# Interface swaps in an antibody Fv against an ABM domain protein

The starting design is an antibody Fv modelled against an ABM domain-containing protein from Actinomycetes. Every structure and binding outcome here comes from prediction, not measurement.

Target: MEYLLIRQRFTDYDTWRAAFEELAEVRAAAGMRTVLVSVDAERPEEAVVLFECEDARAMRQHFASDALKEAHRKAGVVPGSNQASVLLPR

Starting design: VH: QVQLVQSGAEVKKPGASVKVSCKASGYTFTDYPLNWVRQATGQGLEWMGWMDPGNGLAGYAQKFQGRVTMTRNTSISTAYMELSSLRSEDTAVYYCARDLKVGGKYPYGALDVWGQGTTVTVSS VL: QSVLTQPPSVSAAPGQKVTISCSGSSSFFEYESVYWYQQLPGTAPKLLIYSNNERPSGIPDRFSGSKSGTSATLGITGLQTGDEADYYCGTYPWSTNPVPVFGGGTKLTVL

Predicted starting complex, target first:
Amino acid sequence: MEYLLIRQRFTDYDTWRAAFEELAEVRAAAGMRTVLVSVDAERPEEAVVLFECEDARAMRQHFASDALKEAHRKAGVVPGSNQASVLLPR
Amino acid sequence: QVQLVQSGAEVKKPGASVKVSCKASGYTFTDYPLNWVRQATGQGLEWMGWMDPGNGLAGYAQKFQGRVTMTRNTSISTAYMELSSLRSEDTAVYYCARDLKVGGKYPYGALDVWGQGTTVTVSS
Amino acid sequence: QSVLTQPPSVSAAPGQKVTISCSGSSSFFEYESVYWYQQLPGTAPKLLIYSNNERPSGIPDRFSGSKSGTSATLGITGLQTGDEADYYCGTYPWSTNPVPVFGGGTKLTVL
Repeated sequence: MEYLLIRQRFTDYDTWRAAFEELAEVRAAAGMRTVLVSVDAERPEEAVVLFECEDARAMRQHFASDALKEAHRKAGVVPGSNQASVLLPR
Repeated sequence: QVQLVQSGAEVKKPGASVKVSCKASGYTFTDYPLNWVRQATGQGLEWMGWMDPGNGLAGYAQKFQGRVTMTRNTSISTAYMELSSLRSEDTAVYYCARDLKVGGKYPYGALDVWGQGTTVTVSS
Repeated sequence: QSVLTQPPSVSAAPGQKVTISCSGSSSFFEYESVYWYQQLPGTAPKLLIYSNNERPSGIPDRFSGSKSGTSATLGITGLQTGDEADYYCGTYPWSTNPVPVFGGGTKLTVL
């Protein structure tokens, strides 16, 4: 069990949120569960998402995939803005 | 044939701006994202940013955020990169480069067609 | 800083084989695609290998790519003096500050 914390910038929240929801089945197949979807209070154009990841390999395969890169372009994610932290439970 | 042709060499003073153009031919300009990559003399390659000509969305490396703007004019299939507040450290060859597209997918980071390069010299 | 490490130089004689390594330290690197570029003196980079081991049209099969775990390798057989160039690996690292990155480059000298 790992957690994945994502920060990424978007140009339009509704576009970003719709694209995020479209990937729900793909994330579930990768063993990922959404814990939190939020924006940064000081940077409201920055999404902050927390996932619970039961399959470390499947999660990494998903986040390195060309399919996700295309989904980010569709979602209006600003290229180069995505920051990922893998967290270990204590 | 697929080709990217860049504007000619520029000499600038510190504090000025430079705008480099990149004209595409031989393919549908709006179907392929363009990247800008620079290379200082004797140094490696440095990615600056990315721009989608279809919708004009651009993203920049954090190092250049606030100083770089990447745009296009779709009617003439031309992309532009403008870098402001120039410093001597900005002296480099600047390349535009197209994303590779295989089977309708983008292998991210693979750049299959490059412009010839534009030398920008910043000197006092 | 580059997250990709390449040897600064390699050399071999004409007709020989050489390999150029590219190492990534990210926990995502094993799952990331590696790309290779050739830059002949005074020219723009040219894509040699994408998706770890695929060649674009027009690239001869004496150029090959492989990737295993934390290491990727460009192989060049039948070396020619015209292969003397700088070679760069590249990837898009997802784990931290995710921007496209290039390795520091490897200068190939054909002696």

Numbering is sequential along each chain. Light-chain Phe28, Glu30 and Tyr31 sit along the target helix carrying Arg57 and Arg60, while light-chain Trp94 nestles among target Phe63, Leu68, His72 and Asn82. Heavy-chain Pro33, Trp50, Asp99 and Tyr108 surround target Arg73.

Each round starts from the running best, and its swaps carry forward only if the prediction improves.

## Round 1

The swaps are heavy-chain p.Asp99Ile + p.Tyr108Asp and light-chain p.Phe28Tyr + p.Val99Glu. Asp99 forms a salt bridge with target Arg73, Tyr108 lies against target Lys69 and Arg73, and Phe28 meets target Met59, Arg60 and Phe63.

Against the running best, this set is predicted to leave a far poorer binder. No reliable pose emerges, perhaps because a salt bridge and neighbouring aromatic packing disappear together.

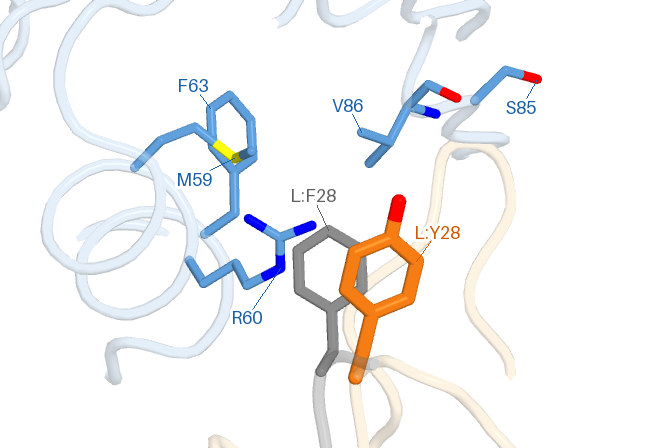
Light-chain p.Phe28Tyr overlaid on the earlier pose, with the old side chain gray, the new one orange, and target residues including Met59, Arg60 and Phe63 blue. In every panel, a dashed line is a polar contact in that particular model; some don't hold up in repeat predictions, and the text doesn't count them.

## Round 2

Heavy-chain p.Tyr106Phe accompanies light-chain p.Tyr31Gly + p.Ser95Pro + p.Asn97Tyr. Tyr106 touches target Glu70. Tyr31 covers target Arg57, Arg60 and Gln61, hydrogen-bonding to Arg57.

Predicted affinity falls sharply relative to the running best, and the Fv has no settled placement. Glycine probably leaves the helix uncovered, while proline may distort its own loop.

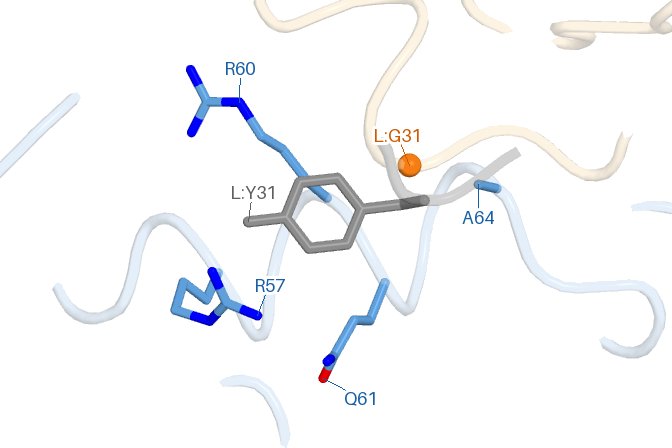
Light-chain p.Tyr31Gly overlaid on the earlier pose beside target Arg57, Arg60 and Gln61.

## Round 3

This round combines heavy-chain p.Pro33Leu with light-chain p.Phe28Trp + p.Tyr31Gly + p.Trp94Arg. Pro33 touches target Arg73, Phe28 and Tyr31 share target Arg60, and Trp94 meets target Phe63 and Leu68.

Following these swaps, the modelled complex is much less stable, with no dependable pose. Putting charged arginine into a largely nonpolar site is one plausible cost.

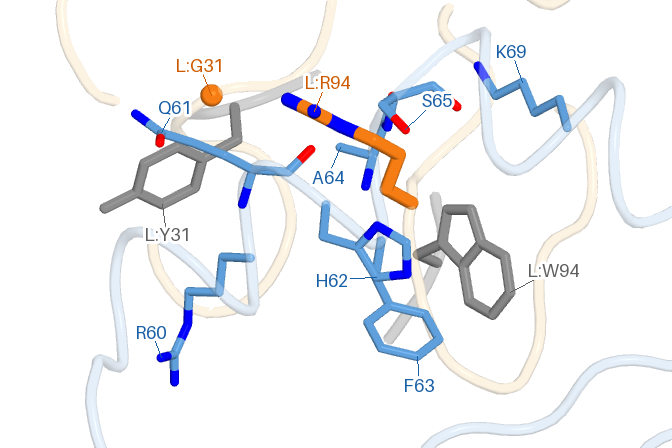
Light-chain p.Trp94Arg + p.Tyr31Gly overlaid on the earlier pose near target Arg60, Phe63 and Lys69.

## Round 4

Heavy-chain p.Tyr108Gly joins light-chain p.Glu32Arg + p.Thr96Ser. Tyr108 rests on target Lys69 and Arg73, while Glu32 and Thr96 graze target Ala64 and Ala84, respectively.

With these swaps, the predicted complex seems far more loosely bound. Its geometry is uncertain, but removing a ring and adding positive charge may both suit this basic surface poorly.

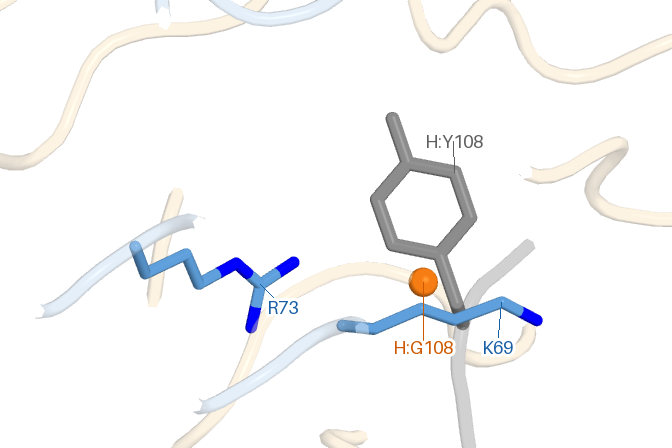
Heavy-chain p.Tyr108Gly overlaid on the earlier pose beside target Lys69 and Arg73.

## Round 5

The swaps are heavy-chain p.Trp50Tyr and light-chain p.Tyr92Arg + p.Trp94Tyr. Trp50 contacts target Arg73 and Pro79, Tyr92 contacts target Lys69, and Trp94 occupies the site around target Phe63.

Against the running best, predicted binding is about unchanged, so nothing carries forward. All three replacements keep their partners, and Tyr94 adds target Ala84. Elsewhere, contact with target Gly80 is gained and with Gly76 lost. Tyrosine plausibly preserves enough of each tryptophan's aromatic surface.

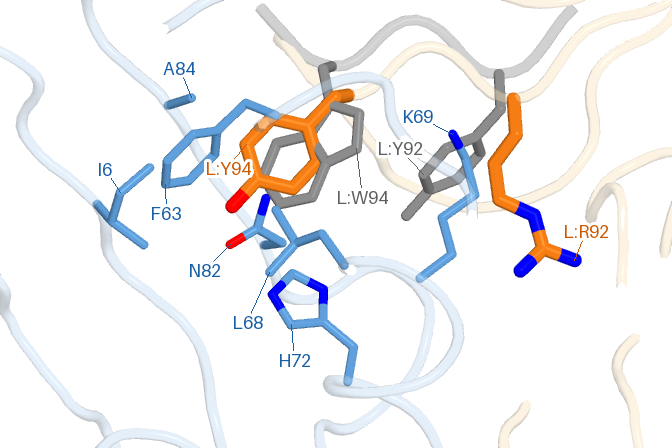
Light-chain p.Trp94Tyr + p.Tyr92Arg with target Phe63, Leu68, Lys69 and His72.

## Round 6

Heavy-chain p.Gly59Leu + p.Tyr108Ile comes with light-chain p.Ser95Ala. Gly59 and Ser95 skim target Pro79 and Ala84, respectively, and Tyr108 covers target Lys69 and Arg73.

Computed affinity drops far below the running best, leaving no clear pose. Branched isoleucine may be a poor substitute for a flat ring.

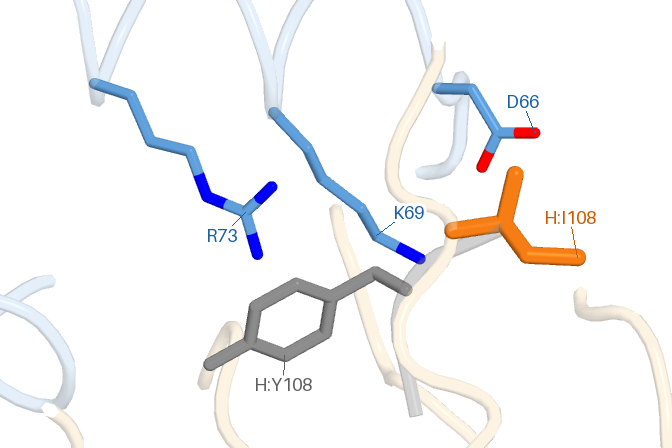
Heavy-chain p.Tyr108Ile overlaid on the earlier pose near target Asp66, Lys69 and Arg73.

## Round 7

This round combines heavy-chain p.Pro33Ala + p.Tyr108Phe with light-chain p.Tyr31Phe + p.Pro98Thr. Pro33 and Tyr108 touch target Arg73, Tyr31 hydrogen-bonds to target Arg57, and Pro98 meets target Asn82.

Following these swaps, the complex is predicted to be more stable, and the variant becomes the running best. Phe108 spans target Asp66, Lys69, Glu70 and Arg73. Phe31 loses the hydrogen bond but retains its packing, while Ala33 and Thr98 make only glancing contacts. Light-chain Trp94 now reaches target Leu4 and Ile6. The rings may seat better without hydroxyls, although no swap is isolated.

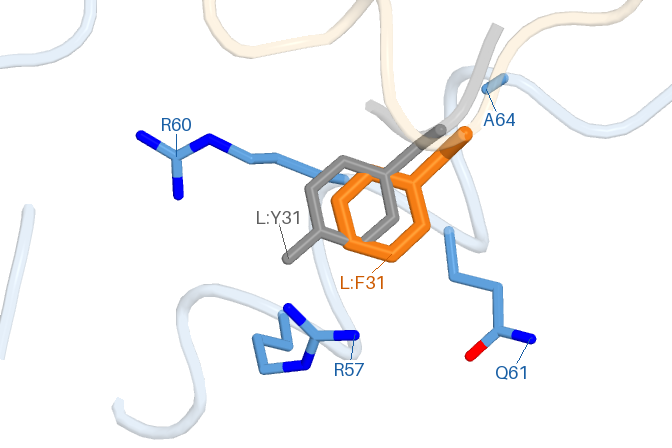
Light-chain p.Tyr31Phe with target Arg57, Arg60 and Gln61.

## Round 8

Heavy-chain p.Trp50Phe joins light-chain p.Tyr92Phe + p.Val99Thr. The old residues contact target Arg73, Lys69 and Pro79, respectively.

With these swaps, the modelled complex seems more loosely bound. The pose shifts, yet those contacts all persist and do not explain the decline.

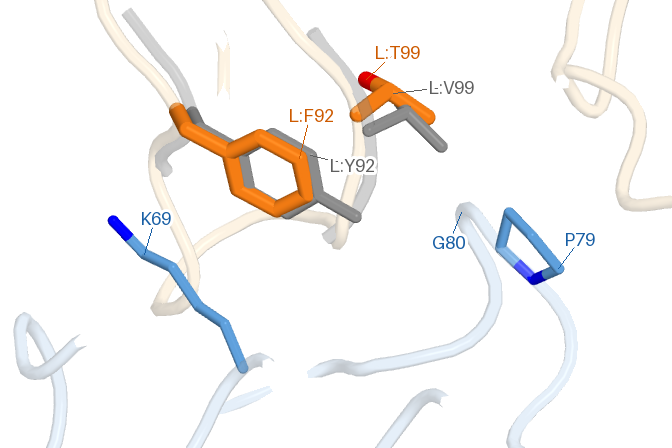
Light-chain p.Tyr92Phe + p.Val99Thr with target Lys69, Pro79 and Gly80.

## Round 9

The swaps are heavy-chain p.Phe108Met and light-chain p.Phe28Arg + p.Tyr92Phe. Phe108 and Tyr92 share target Lys69, and Phe28 touches target Met59, Arg60, Phe63 and Val86.

Against the running best, this is predicted to be a much poorer binder, without a trustworthy pose. Two rings are lost, and the new arginine may repel target Arg60.

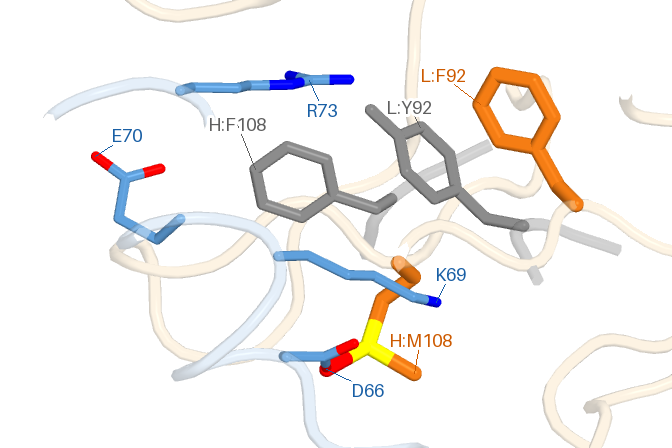
Heavy-chain p.Phe108Met and light-chain p.Tyr92Phe overlaid on the earlier pose near target Lys69 and Arg73.

## Round 10

Heavy-chain p.Pro53Leu + p.Ala58Pro accompanies light-chain p.Ser95Asp. Neither heavy-chain residue consistently touches the target, while Ser95 hydrogen-bonds to target Ala84, backbone to backbone.

Predicted affinity increases, making this variant the running best. Asp95 keeps the same backbone bond, and Leu53 and Pro58 remain without steady contacts. The contacts leave the gain unexplained, though altered loop shape is possible.

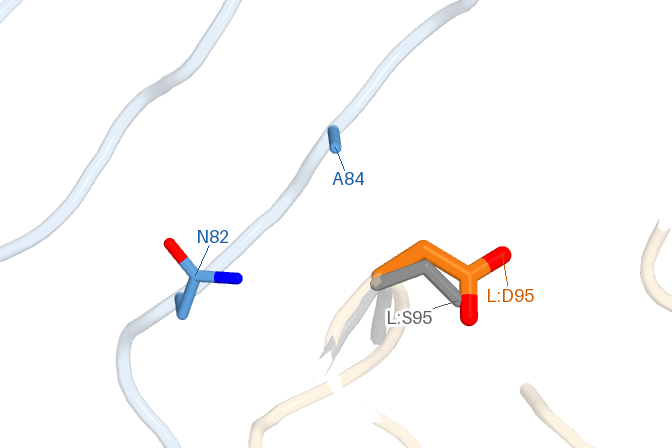
Light-chain p.Ser95Asp with target Asn82 and Ala84.

## Round 11

The swaps are light-chain p.Ser33Lys + p.Glu54Lys + p.Asp95Phe. Only Asp95 has a steady contact beforehand, its backbone bond to target Ala84.

Following these swaps, the computed complex is less stable. Lys33 gains a salt bridge to target Asp66, and Phe95 leans on target Ala84 and Val86. However, backbone bonds from light-chain positions 95 and 97 to target Ala84 and Asn82 disappear, which may outweigh the gains.

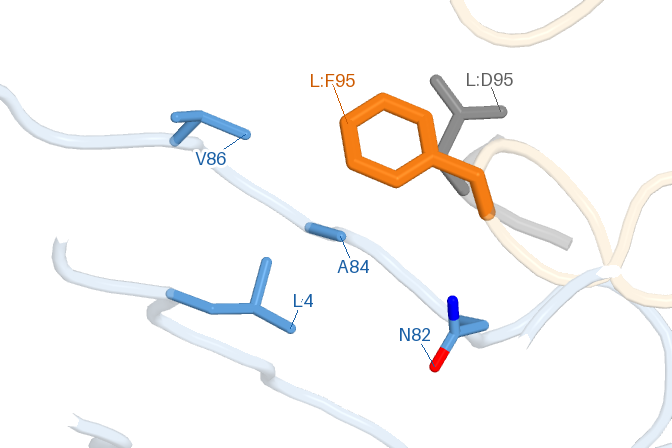
Light-chain p.Asp95Phe with target Leu4, Asn82, Ala84 and Val86.

## Round 12

Heavy-chain p.Gly54Glu + p.Leu111Met joins light-chain p.Asp95Phe. Gly54 and Leu111 lack steady target contacts, and Asp95 pairs with the backbone of target Ala84.

With these swaps, the predicted complex seems more loosely bound. Phe95 touches Ala84, but the same two backbone bonds vanish, as does the bond from light-chain Thr98 to target Asn82. This recurrence with different companion swaps suggests that phenylalanine disturbs the pairing.

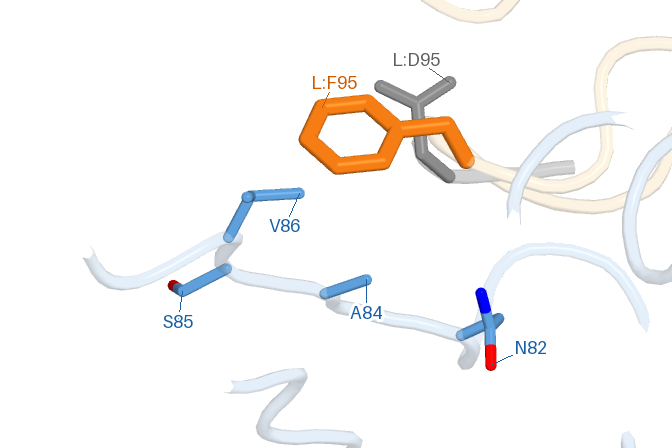
Light-chain p.Asp95Phe with target Asn82, Ala84, Ser85 and Val86.

## Round 13

This round combines heavy-chain p.Tyr106His with light-chain p.Phe28Tyr + p.Glu30Asp. Tyr106 brushes the target around Glu70, Phe28 contacts target Met59, Arg60 and Val86, and Glu30 forms a salt bridge with target Arg57.

Against the running best, the set is predicted to leave a poorer binder. Tyr28 retains only Arg60, Asp30 loses the bridge, and light-chain Glu32 loses another to target Lys69. Aspartate may be too short, and the added hydroxyl may fit poorly beside nonpolar residues.

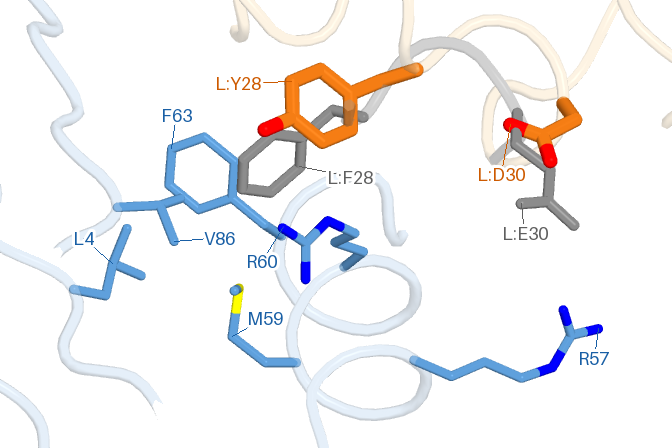
Light-chain p.Phe28Tyr + p.Glu30Asp with target Arg57, Met59, Arg60 and Val86.

## Round 14

Heavy-chain p.Gly59Lys + p.Phe108Thr comes with light-chain p.Tyr92Phe. Gly59 grazes target Pro79, while Phe108 and Tyr92 both lie against target Lys69.

Predicted affinity is greatly decreased relative to the running best, and no pose is well supported. Threonine is probably too small to cover the helix as the ring does.

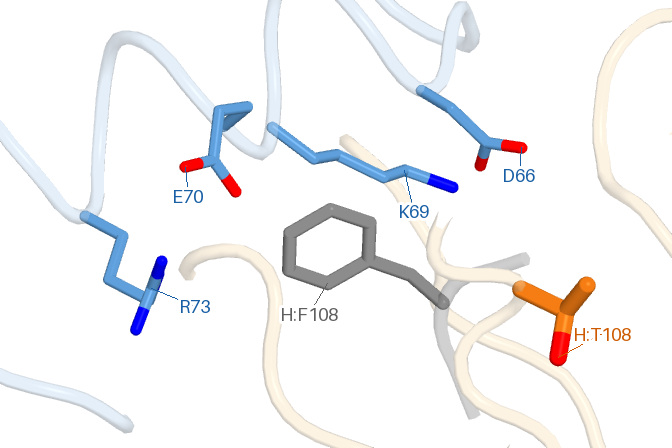
Heavy-chain p.Phe108Thr overlaid on the earlier pose near target Asp66, Lys69, Glu70 and Arg73.

## Round 15

The swaps are heavy-chain p.Phe108Tyr and light-chain p.Asp95Leu + p.Val99Pro. Phe108 reaches from target Asp66 to Arg73, Asp95 bonds to target Ala84, and Val99 touches target Pro79.

Following these swaps, the modelled complex is far less stable. Tyr108 keeps only Asp66, Leu95 trades the backbone bond for packing, and Pro99 makes no steady contact. Both chains' third loops appear to slip, so the cause may be shared.

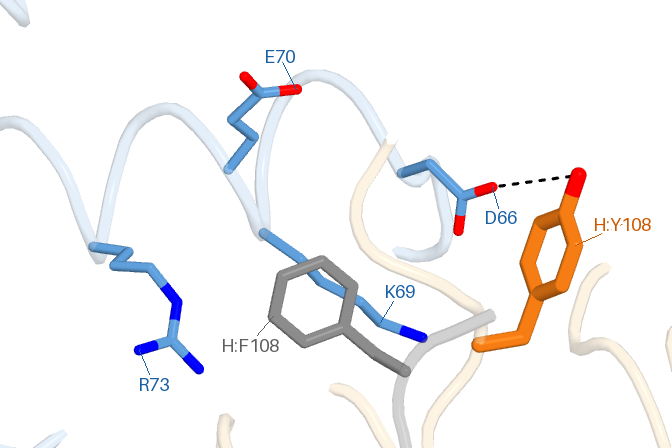
Heavy-chain p.Phe108Tyr with target Asp66, Lys69, Glu70 and Arg73.

## Round 16

Heavy-chain p.Phe108Val joins light-chain p.Glu32Arg + p.Thr96Phe. Phe108 rests against target Lys69, Glu32 forms a salt bridge with that lysine, and Thr96 skims target Asn82.

With these swaps, the computed complex seems much more loosely bound and has no reliable placement. Charge reversal beside Lys69 and loss of the ring are both likely contributors.

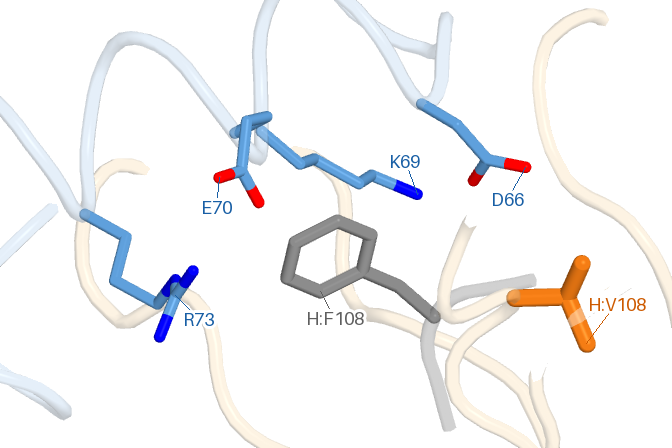
Heavy-chain p.Phe108Val overlaid on the earlier pose near target Asp66, Lys69, Glu70 and Arg73.

## Round 17

Heavy-chain p.Phe108Tyr accompanies light-chain p.Asp95Ser + p.Thr98Ser. Phe108 covers the target helix around Lys69, while Asp95 and Thr98 hydrogen-bond to target Ala84 and Asn82, respectively.

Against the running best, the prediction is a far poorer binder. Tyr108 keeps the packing and even adds a hydrogen bond to target Glu70. Both serines lose their predecessors' bonds, however, and light-chain Asn97 loses its backbone bond to Asn82, suggesting that the light-chain loop loosens.

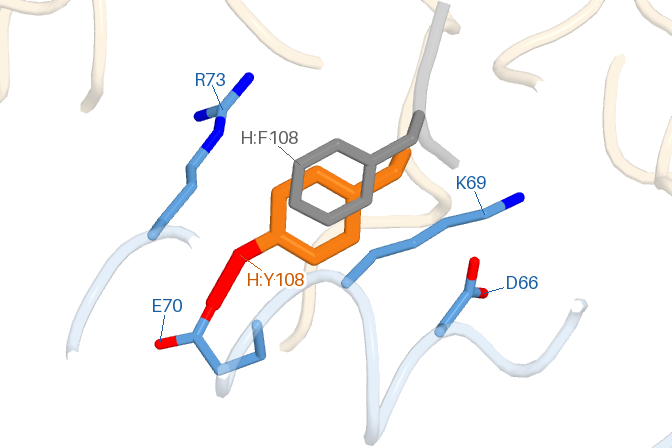
Heavy-chain p.Phe108Tyr beside target Asp66, Lys69, Glu70 and Arg73.

## What the target wants

The overall best is the round 10 design, carrying heavy-chain p.Pro33Ala + p.Pro53Leu + p.Ala58Pro + p.Tyr108Phe and light-chain p.Tyr31Phe + p.Ser95Asp + p.Pro98Thr. It is predicted to bind far better than the start, with moderate confidence in its interface.

Final design: VH: QVQLVQSGAEVKKPGASVKVSCKASGYTFTDYALNWVRQATGQGLEWMGWMDLGNGLPGYAQKFQGRVTMTRNTSISTAYMELSSLRSEDTAVYYCARDLKVGGKYPFGALDVWGQGTTVTVSS VL: QSVLTQPPSVSAAPGQKVTISCSGSSSFFEFESVYWYQQLPGTAPKLLIYSNNERPSGIPDRFSGSKSGTSATLGITGLQTGDEADYYCGTYPWDTNTVPVFGGGTKLTVL

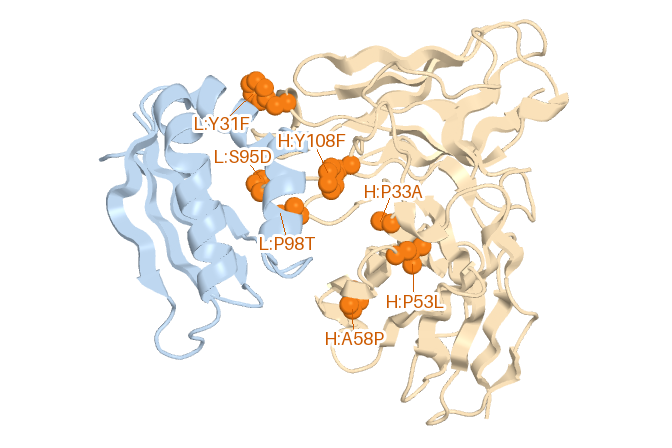
The final complex, with the target pale blue, the binder pale orange and side chains changed from the start as orange spheres.

The predictions favor aromatic rings against the target helices, with phenylalanine at heavy-chain 108 and light-chain 28 and 31. Tryptophan suits heavy-chain 50 and light-chain 94, although tyrosine is tolerated at both in one combination. Glutamates at light-chain 30 and 32 complement target Arg57 and Lys69. Light-chain Asp95, Asn97 and Thr98 hold the target stretch from Gly80 to Ala84, largely through backbone hydrogen bonds.

Because the swaps come in groups, individual preferences remain inferences. The predictions disfavor sets with a nonaromatic residue at heavy-chain 108, glycine at light-chain 31, arginine at light-chain 28, 32 or 94, or a bulky hydrophobic residue at light-chain 95. They favor keeping the backbone pairing over gaining side-chain contacts at its expense.